# Nanobody mutations against a DUF1858 domain

The target was a DUF1858 domain-containing protein, or one domain of it. The site spanned helices and loops, mixing hydrophobic side chains with charged ones.

Target sequence: MKVTEKTTLKKILNKKNVEEILAKNGVPCLSCPMAQFEIDKLEIGEVCKMYDLDLEKILKELNLPDGRRVKNNG

Starting nanobody: QVQLVETGGGLVQAGGSLRLSCAASGSTVSFRTIGWFRQAPGKEREFVATIFWSDGSTYYADSVKGRFTISRDNGKNMVYLQMHSLKPEDTAIYYCAAKKPLEGISAEDFAYWGQGTQVTVSS

Computed backbone of the complex, before any changes:
């Protein structure tokens, strides 16, 4: 699945190993109880705009292959 | 930014009912989640209820569950707190506030606040 600025946070969480990527880039906790009420419709682009986060960096990292890489991303 | 105005406070007998209204204005989708807090004399502000903009899901403090109902009218940017079975312990200034996206429900997680409306429940 390719992640874009319009991908909902819930769909992003279906990908493996994304929580660390989101946390290190400043995205608020998505697995916390209160977040569950918002993630269905909230898009990653909206979160980045509101929190002034680097959307392009986040999208690039989220679109890397599963975390099976032996070395750096490629 | 977001501007919030509460109305509907007043004096009511124990066991009675009261409906608070919160008129929200402003221009950001990220602040459309509205919650209610209250502050009794000598106490910290405490969370009462919130309604989430995304799907209208509601969440209540245990102390008001089953007695209070939060609802909204999206066409008028109005959020309501219907209070039933009021107790003297519900006496407080009630504030509506706009929630930051993805944060929790502590007071620090709400960015804009109304002026408050007094609710007094007599025994």
């Amino acid at each position: 699945m390719k992640v874009t600025e319009k991908t909902t946070l819930k769909k992003i969480l279906n990908k493996k190993n994304v929580e660390e990527i989101l946390a290190k880039n400043g995205v608020p906790c998505l697995s916390c109880p209160m977040a569950q009420f918002e993630i269905d419709k909230l898009e990653i682009g909206e979160v980045c705009k509101m929190y002034d986060l680097d959307l392009e960096k986040i999208l690039k990292e989220l679109n890397l292959p599963d975390g099976r890489r032996v070395k750096n991303n490629g | 930014q977001v501007q919030l105005v509460e109305t509907g406070g007043g004096l009511v007998q124990a066991g009675g009912s009261l409906r608070l209204s919160c008129a929200a204005s402003g221009s950001t989708v990220s602040f459309r989640t509205i919650g209610w807090f209250r502050q009794a004399p000598g106490k910290e502000r405490e969370f009462v209820a919130t309604i989430f903009w995304s799907d209208g899901s509601t969440y209540y403090a245990d102390s008001v569950k089953g007695r209070f109902t939060i609802s909204r009218d999206n066409g008028k940017n109005m959020v309501y707190l219907q209070m039933h079975s009021l107790k003297p312990e519900d006496t407080a200034i009630y504030y509506c506030a706009a929630k930051k996206p993805l944060e929790g429900i502590s007071a620090e997680d709400f960015a804009y606040w109304g002026q408050g409306t007094q609710v007094t429940v007599s025994s």

All structures and binding effects here were computed, not measured. Numbering runs sequentially along each chain rather than by an antibody scheme. Each mutant was made from, and compared with, the working design, the best so far.

## 1. K99R, L102I, G104D

This mutant was predicted to underperform the starting nanobody. In CDR3, Lys99 had formed a salt bridge with target Glu38, Gly104 had grazed Met34, and Leu102 had nestled among target Leu9, Pro28, Leu30, Leu42 and Val47. Isoleucine may fit that pocket poorly, but no reliable pose emerged to check.

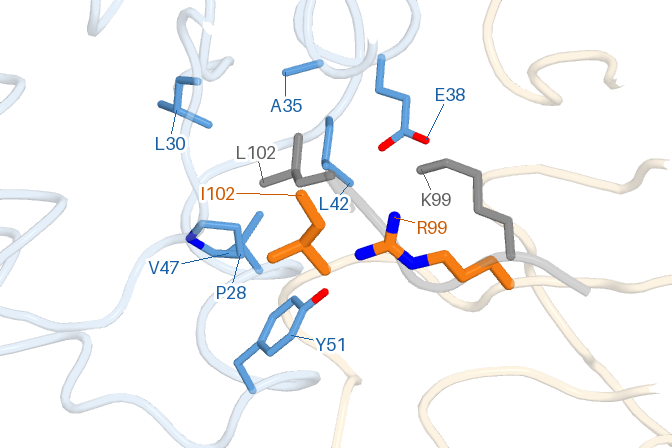
L102I and K99R on the earlier pose near target Leu30, Glu38 and Leu42, with old side chains gray, new ones orange and target residues blue. Here and below, any dashes link polar atoms that lie close in one sampled model; the text counts only contacts that most of the models share.

## 2. S57R, P101L, L102G

Predicted affinity decreased, and the pose was uncertain. Ser57 in CDR2 had rested against target Phe37, and Pro101 against Tyr51. Glycine at 102 would leave the hydrophobic pocket empty, one plausible cost among these changes.

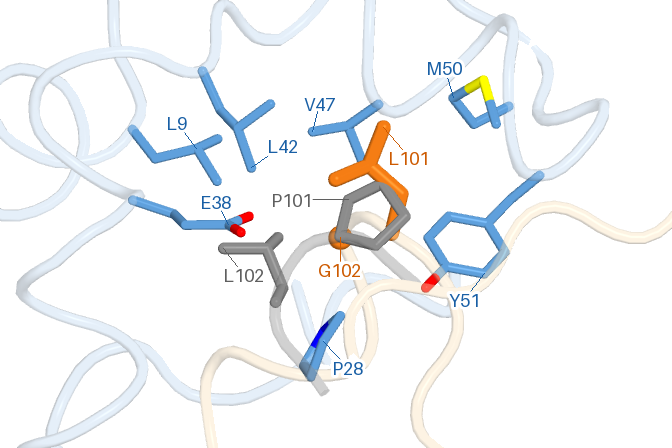
L102G and P101L near target Leu42, Val47 and Tyr51.

## 3. S30A, L102R

This variant bound less strongly in the model, without a settled pose. Ser30 in CDR1 had only brushed target Met50, so the likelier cause was placing charged arginine at a position surrounded by nonpolar groups.

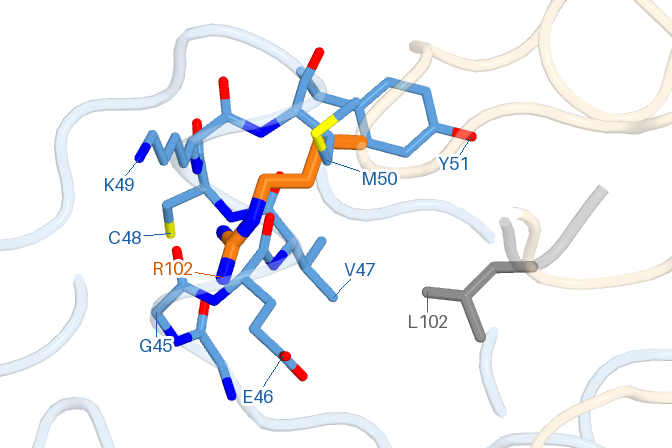
L102R on the earlier pose, with target Glu46, Val47 and Tyr51.

## 4. F52S, D55G

The prediction was looser binding, with no dependable pose. In CDR2, Phe52 had packed against target Phe37 and Glu38, while Asp55 hardly reached Phe37. Serine could replace little of the lost aromatic surface.

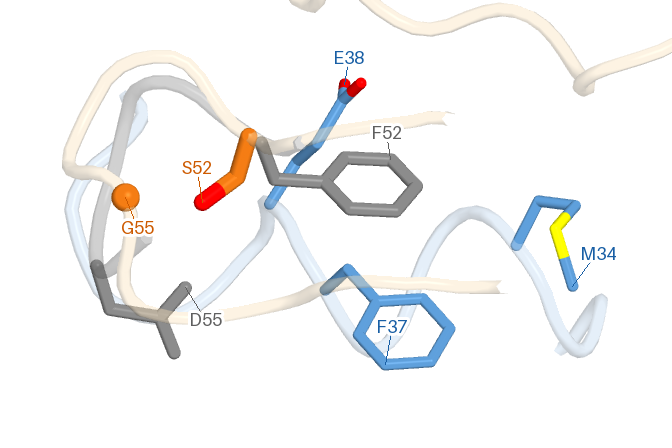
F52S and D55G on the earlier pose near target Phe37 and Glu38.

## 5. F52Y, K99A, E108Q

This mutant fell short of the working design in predicted binding and could not be placed reliably. Tyrosine added a hydroxyl to the ring that had met target Phe37, and alanine could not pair with Glu38; either might have mattered. Binder Glu108 had made no lasting contact.

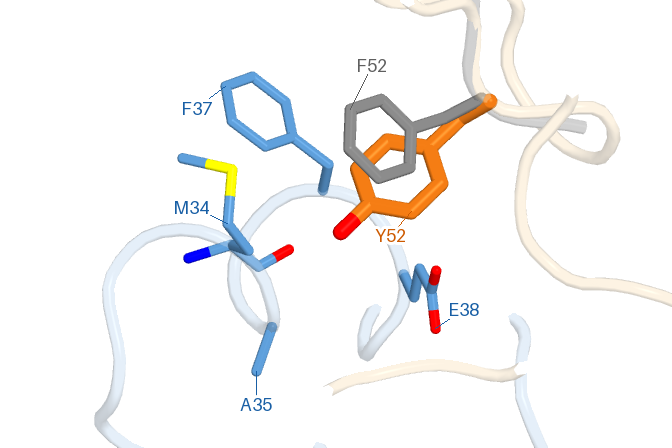
F52Y on the earlier pose near target Met34, Phe37 and Glu38.

## 6. F31S

Computed affinity increased. Phe31 in CDR1 had packed on target Met50, whereas serine only skimmed Met50 and Glu46. Binder Thr28 now lay against Met50, suggesting that removing the ring let the loop settle differently. This became the working design.

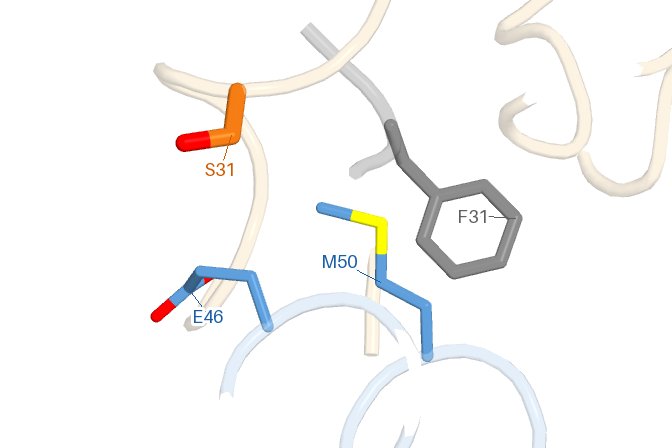
F31S near target Glu46 and Met50, with the old binder laid onto the new pose.

## 7. S54R

This variant was predicted to bind far less strongly. Ser54 in CDR2 had hydrogen-bonded to the backbone of target Phe37 and, through its own backbone, to Lys41. Arginine gave no trustworthy pose, perhaps because those bonds were disrupted and nothing replaced them.

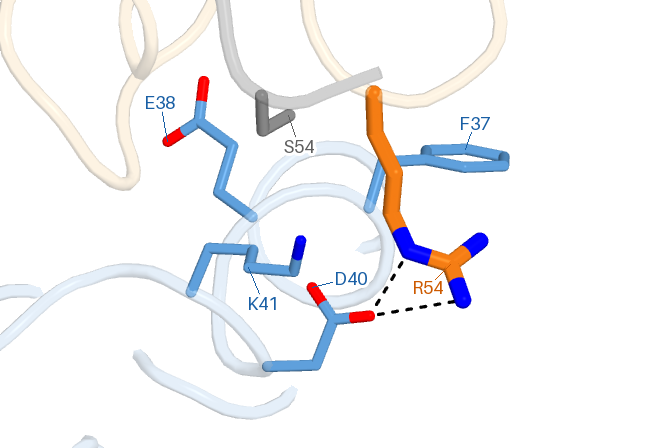
S54R near target Phe37, Glu38 and Lys41.

## 8. S30N, S31G, S54R

Modelled binding was much looser, and the pose remained unresolved. Ser30 and Ser31 had offered the target little, and changing them did not offset the loss already seen with S54R alone.

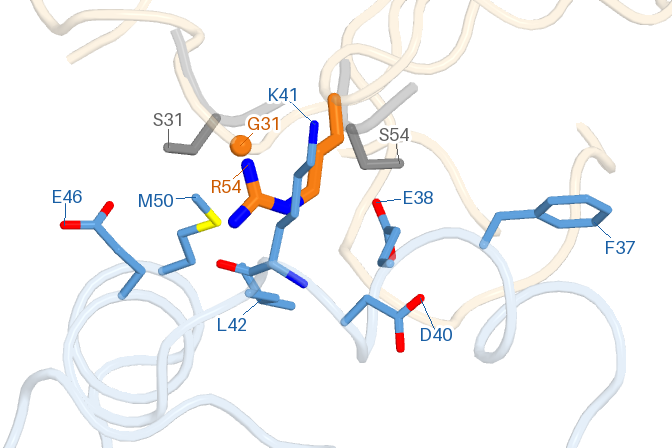
S54R and S31G on the earlier pose near target Phe37, Lys41 and Met50.

## 9. S31K, R32L, E103L

This mutant roughly matched the working design in predicted binding and was not kept. Lys31 formed a salt bridge with target Glu46 and a hydrogen bond to the Lys41 backbone, but Leu32 lost Arg32's packing on Met50. Leu103, like the glutamate before it, stayed peripheral. Binder Lys100 gained a hydrogen bond to the Met50 backbone, while Lys99 lost its bridge to Glu38. Gains and losses apparently cancelled.

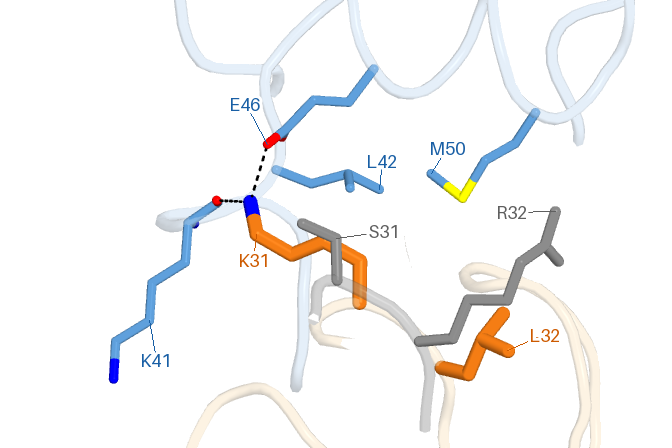
S31K and R32L near target Lys41, Glu46 and Met50.

## 10. R32W, S54R, D55S

Predicted affinity rose sharply. Trp32 took over Arg32's packing on target Met50. Arg54 lay along target Lys41 and Leu42 and formed salt bridges with Glu43 and Glu46. Ser55, replacing a marginal aspartate, packed on Lys41 and hydrogen-bonded to the Phe37 backbone, as Ser54 once had. Binder Trp53 shifted from Lys41 to Glu46, and Lys100 met Met50 as Thr28 left it.

Since S54R alone had fared badly, arginine evidently depended on its partners, possibly on Ser55 restoring the backbone bond. All three mutations entered the working design.

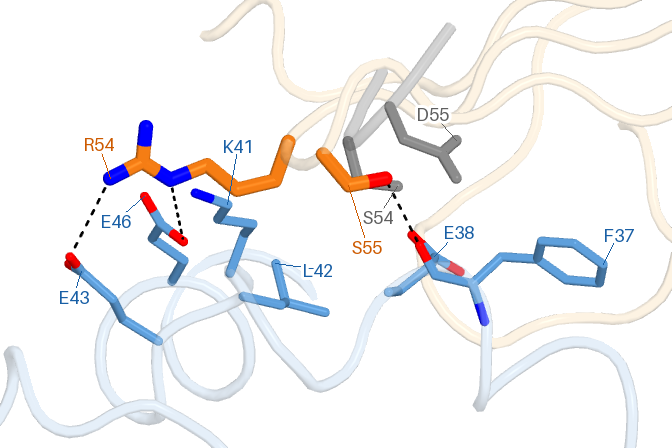
S54R and D55S near target Phe37, Lys41, Glu43 and Glu46.

## 11. I105T

This variant was expected to bind less strongly. Both side chains at this CDR3 position packed on target Met34, but threonine is smaller and polar, probably making it a poorer partner for methionine.

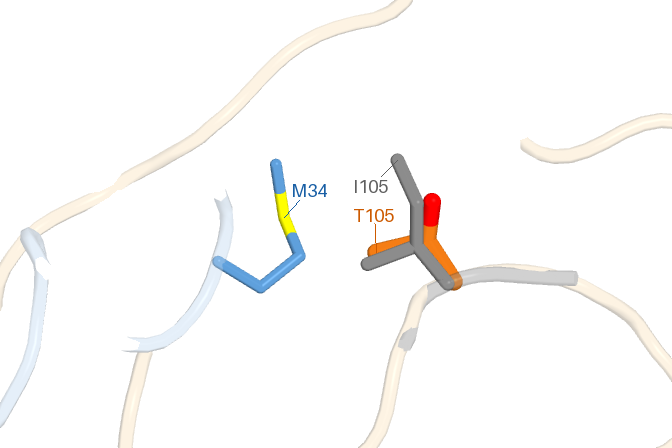
I105T beside target Met34.

## 12. S30N, I105T

Computed binding was again looser. Neither serine nor asparagine at binder position 30 engaged the target steadily, so Thr105 against target Met34 likely explained the result.

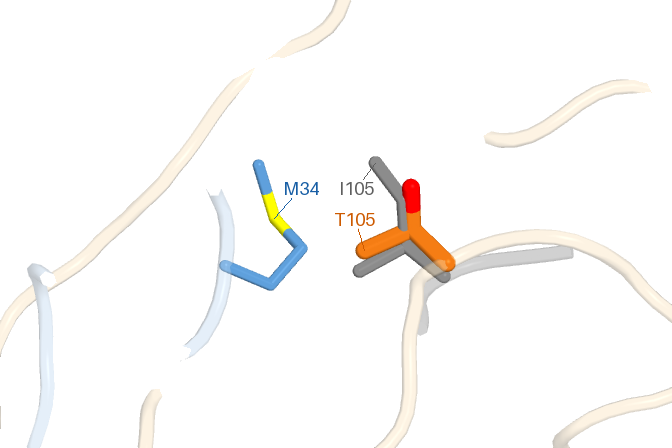
I105T in the double mutant, beside target Met34.

## 13. S31R, W32R, R54I

This mutant was predicted to fall far below the working design, with no credible pose. Isoleucine could not keep Arg54's salt bridges to target Glu43 and Glu46, while arginines replaced the small Ser31 and aromatic Trp32 beside Met50. The separate costs were unknown.

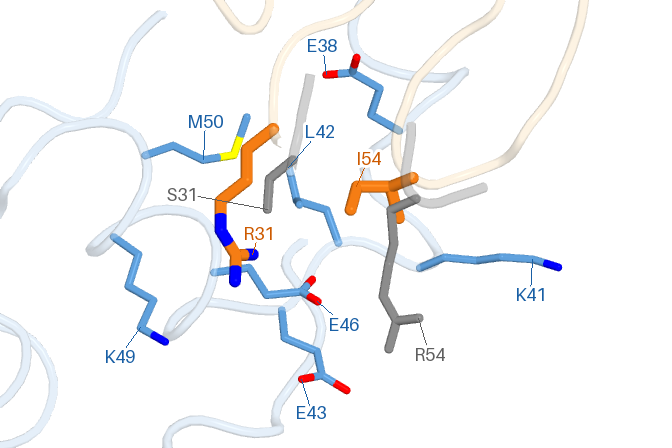
R54I and S31R near target Glu43, Glu46 and Met50.

## 14. W53K, P101Q

Modelled affinity dropped steeply, and the complex was poorly defined. Trp53 had covered target Leu42 and Glu46; Pro101 had packed on Leu42 and Met50, its backbone hydrogen-bonding to Tyr51. Flexible, polar replacements probably suited this largely nonpolar surface less well.

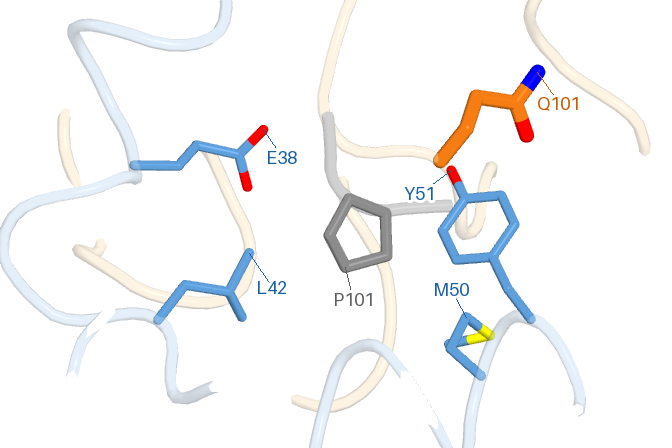
P101Q on the earlier pose near target Leu42, Met50 and Tyr51.

## 15. S31Y, K100V

This variant bound less strongly in the prediction. Tyr31 added packing on target Lys49 and Met50, and Val100 kept Lys100's contacts with Met50 and Tyr51. The contacts did not explain the decline, although an aromatic ring at 31 had also been unfavorable with phenylalanine.

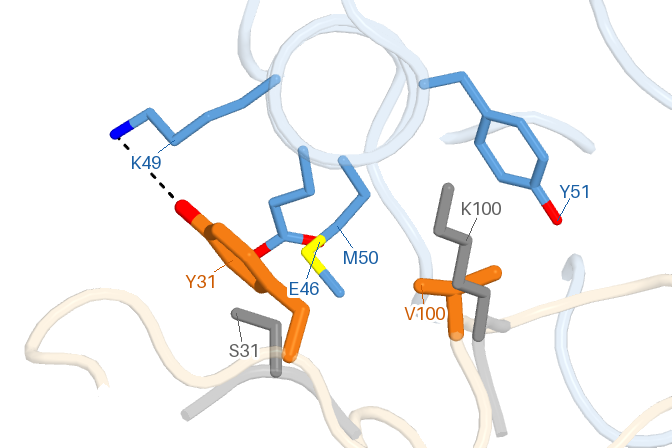
K100V and S31Y near target Lys49, Met50 and Tyr51.

## 16. P101E, E103V

Binding was predicted to be far looser, and no convincing pose formed. Glu103 had only grazed target Met34 and Tyr51. Exchanging the rigid Pro101 for a negative charge beside target Leu42 and Met50 seemed the likelier problem.

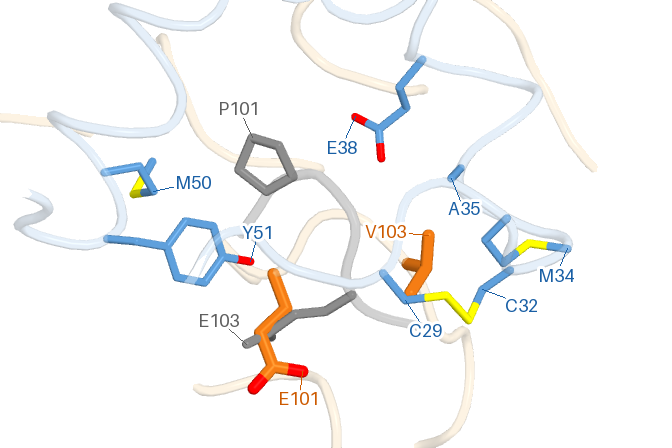
P101E and E103V on the earlier pose near target Met34, Glu38 and Tyr51.

## 17. S31Y, I105P

This mutant greatly underperformed the working design in computed binding. Tyr31 packed on target Glu46 and Met50, and Pro105 still met Met34, so contacts alone gave no explanation. Proline may have strained CDR3, compounding any cost of the ring at 31.

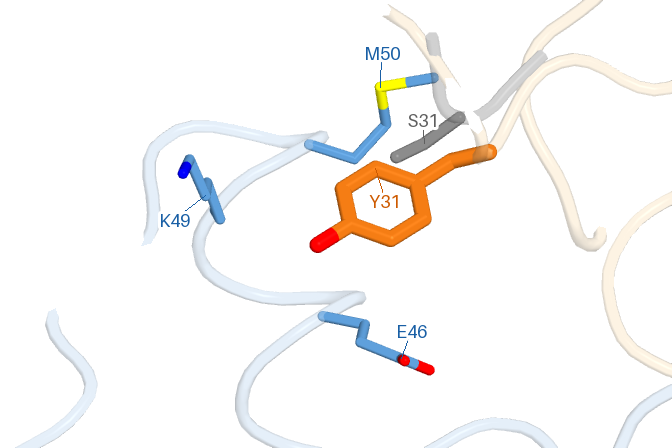
S31Y near target Glu46, Lys49 and Met50.

## 18. S31G, E103L

Predicted affinity increased greatly. Gly31, like serine, only brushed target Met50. Leu103 kept glutamate's light contacts with target Met34 and Tyr51 and also grazed Glu38. Binder Lys100 gained a hydrogen bond to the Met50 backbone, while Arg54 lost its bridge to Glu43 and its packing on Glu46, keeping the Glu46 bridge. Removing negative charge near Glu38 or freeing CDR1 may have helped, but neither mutation was tested alone. Both were kept.

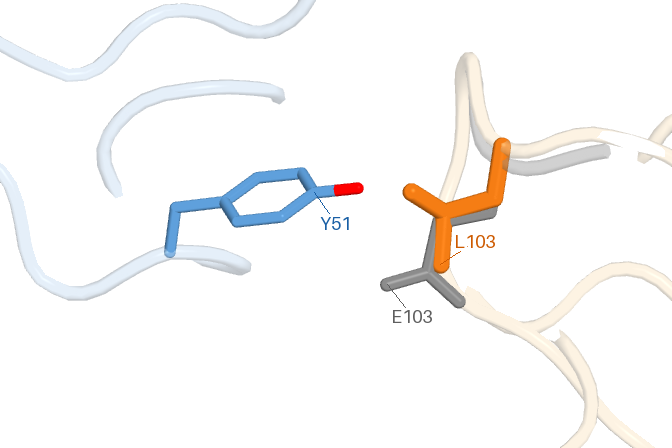
E103L beside target Tyr51.

## The resulting design

Mutant 18 was the best overall, carrying F31G, R32W, S54R, D55S and E103L. It was predicted to bind far better than the starting nanobody, with a confidently modelled interface.

Final sequence: QVQLVETGGGLVQAGGSLRLSCAASGSTVSGWTIGWFRQAPGKEREFVATIFWRSGSTYYADSVKGRFTISRDNGKNMVYLQMHSLKPEDTAIYYCAAKKPLLGISAEDFAYWGQGTQVTVSS

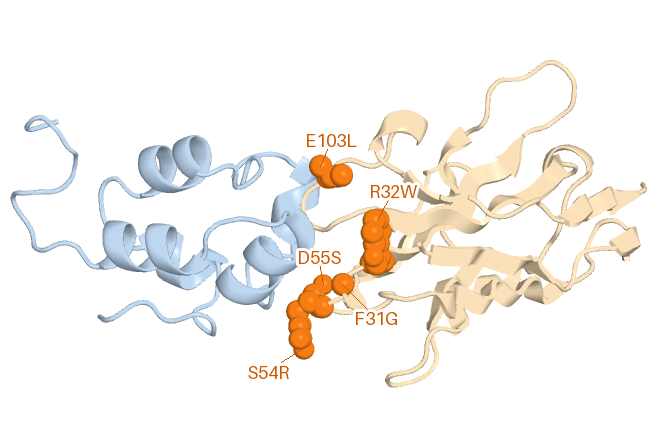
The final complex, with the target pale blue, the binder pale orange and side chains differing from the start as orange spheres.

## What the target wants

The predictions favored a hydrophobic CDR3 core: Leu102 in the pocket lined by target Leu9, Pro28, Leu30, Ala35, Leu42 and Val47, Pro101 against Leu42 and Met50, and Ile105 on Met34. Binder Lys100 added packing and a backbone hydrogen bond at Met50.

In CDR2, they favored aromatic Phe52 and Tyr59 on target Phe37 and Trp53 on Leu42. Arg54 paired usefully with target Glu46, but only in combination with Trp32 on Met50 and Ser55 bonded to the Phe37 backbone. A small residue at binder position 31 did best, with glycine there accompanied by Leu103.

The predictions disfavored aromatic rings at 31, threonine or proline at 105, and S54R on its own. Every mutant replacing Phe52, Trp53, Pro101 or Leu102 also lost ground, though each carried other mutations too.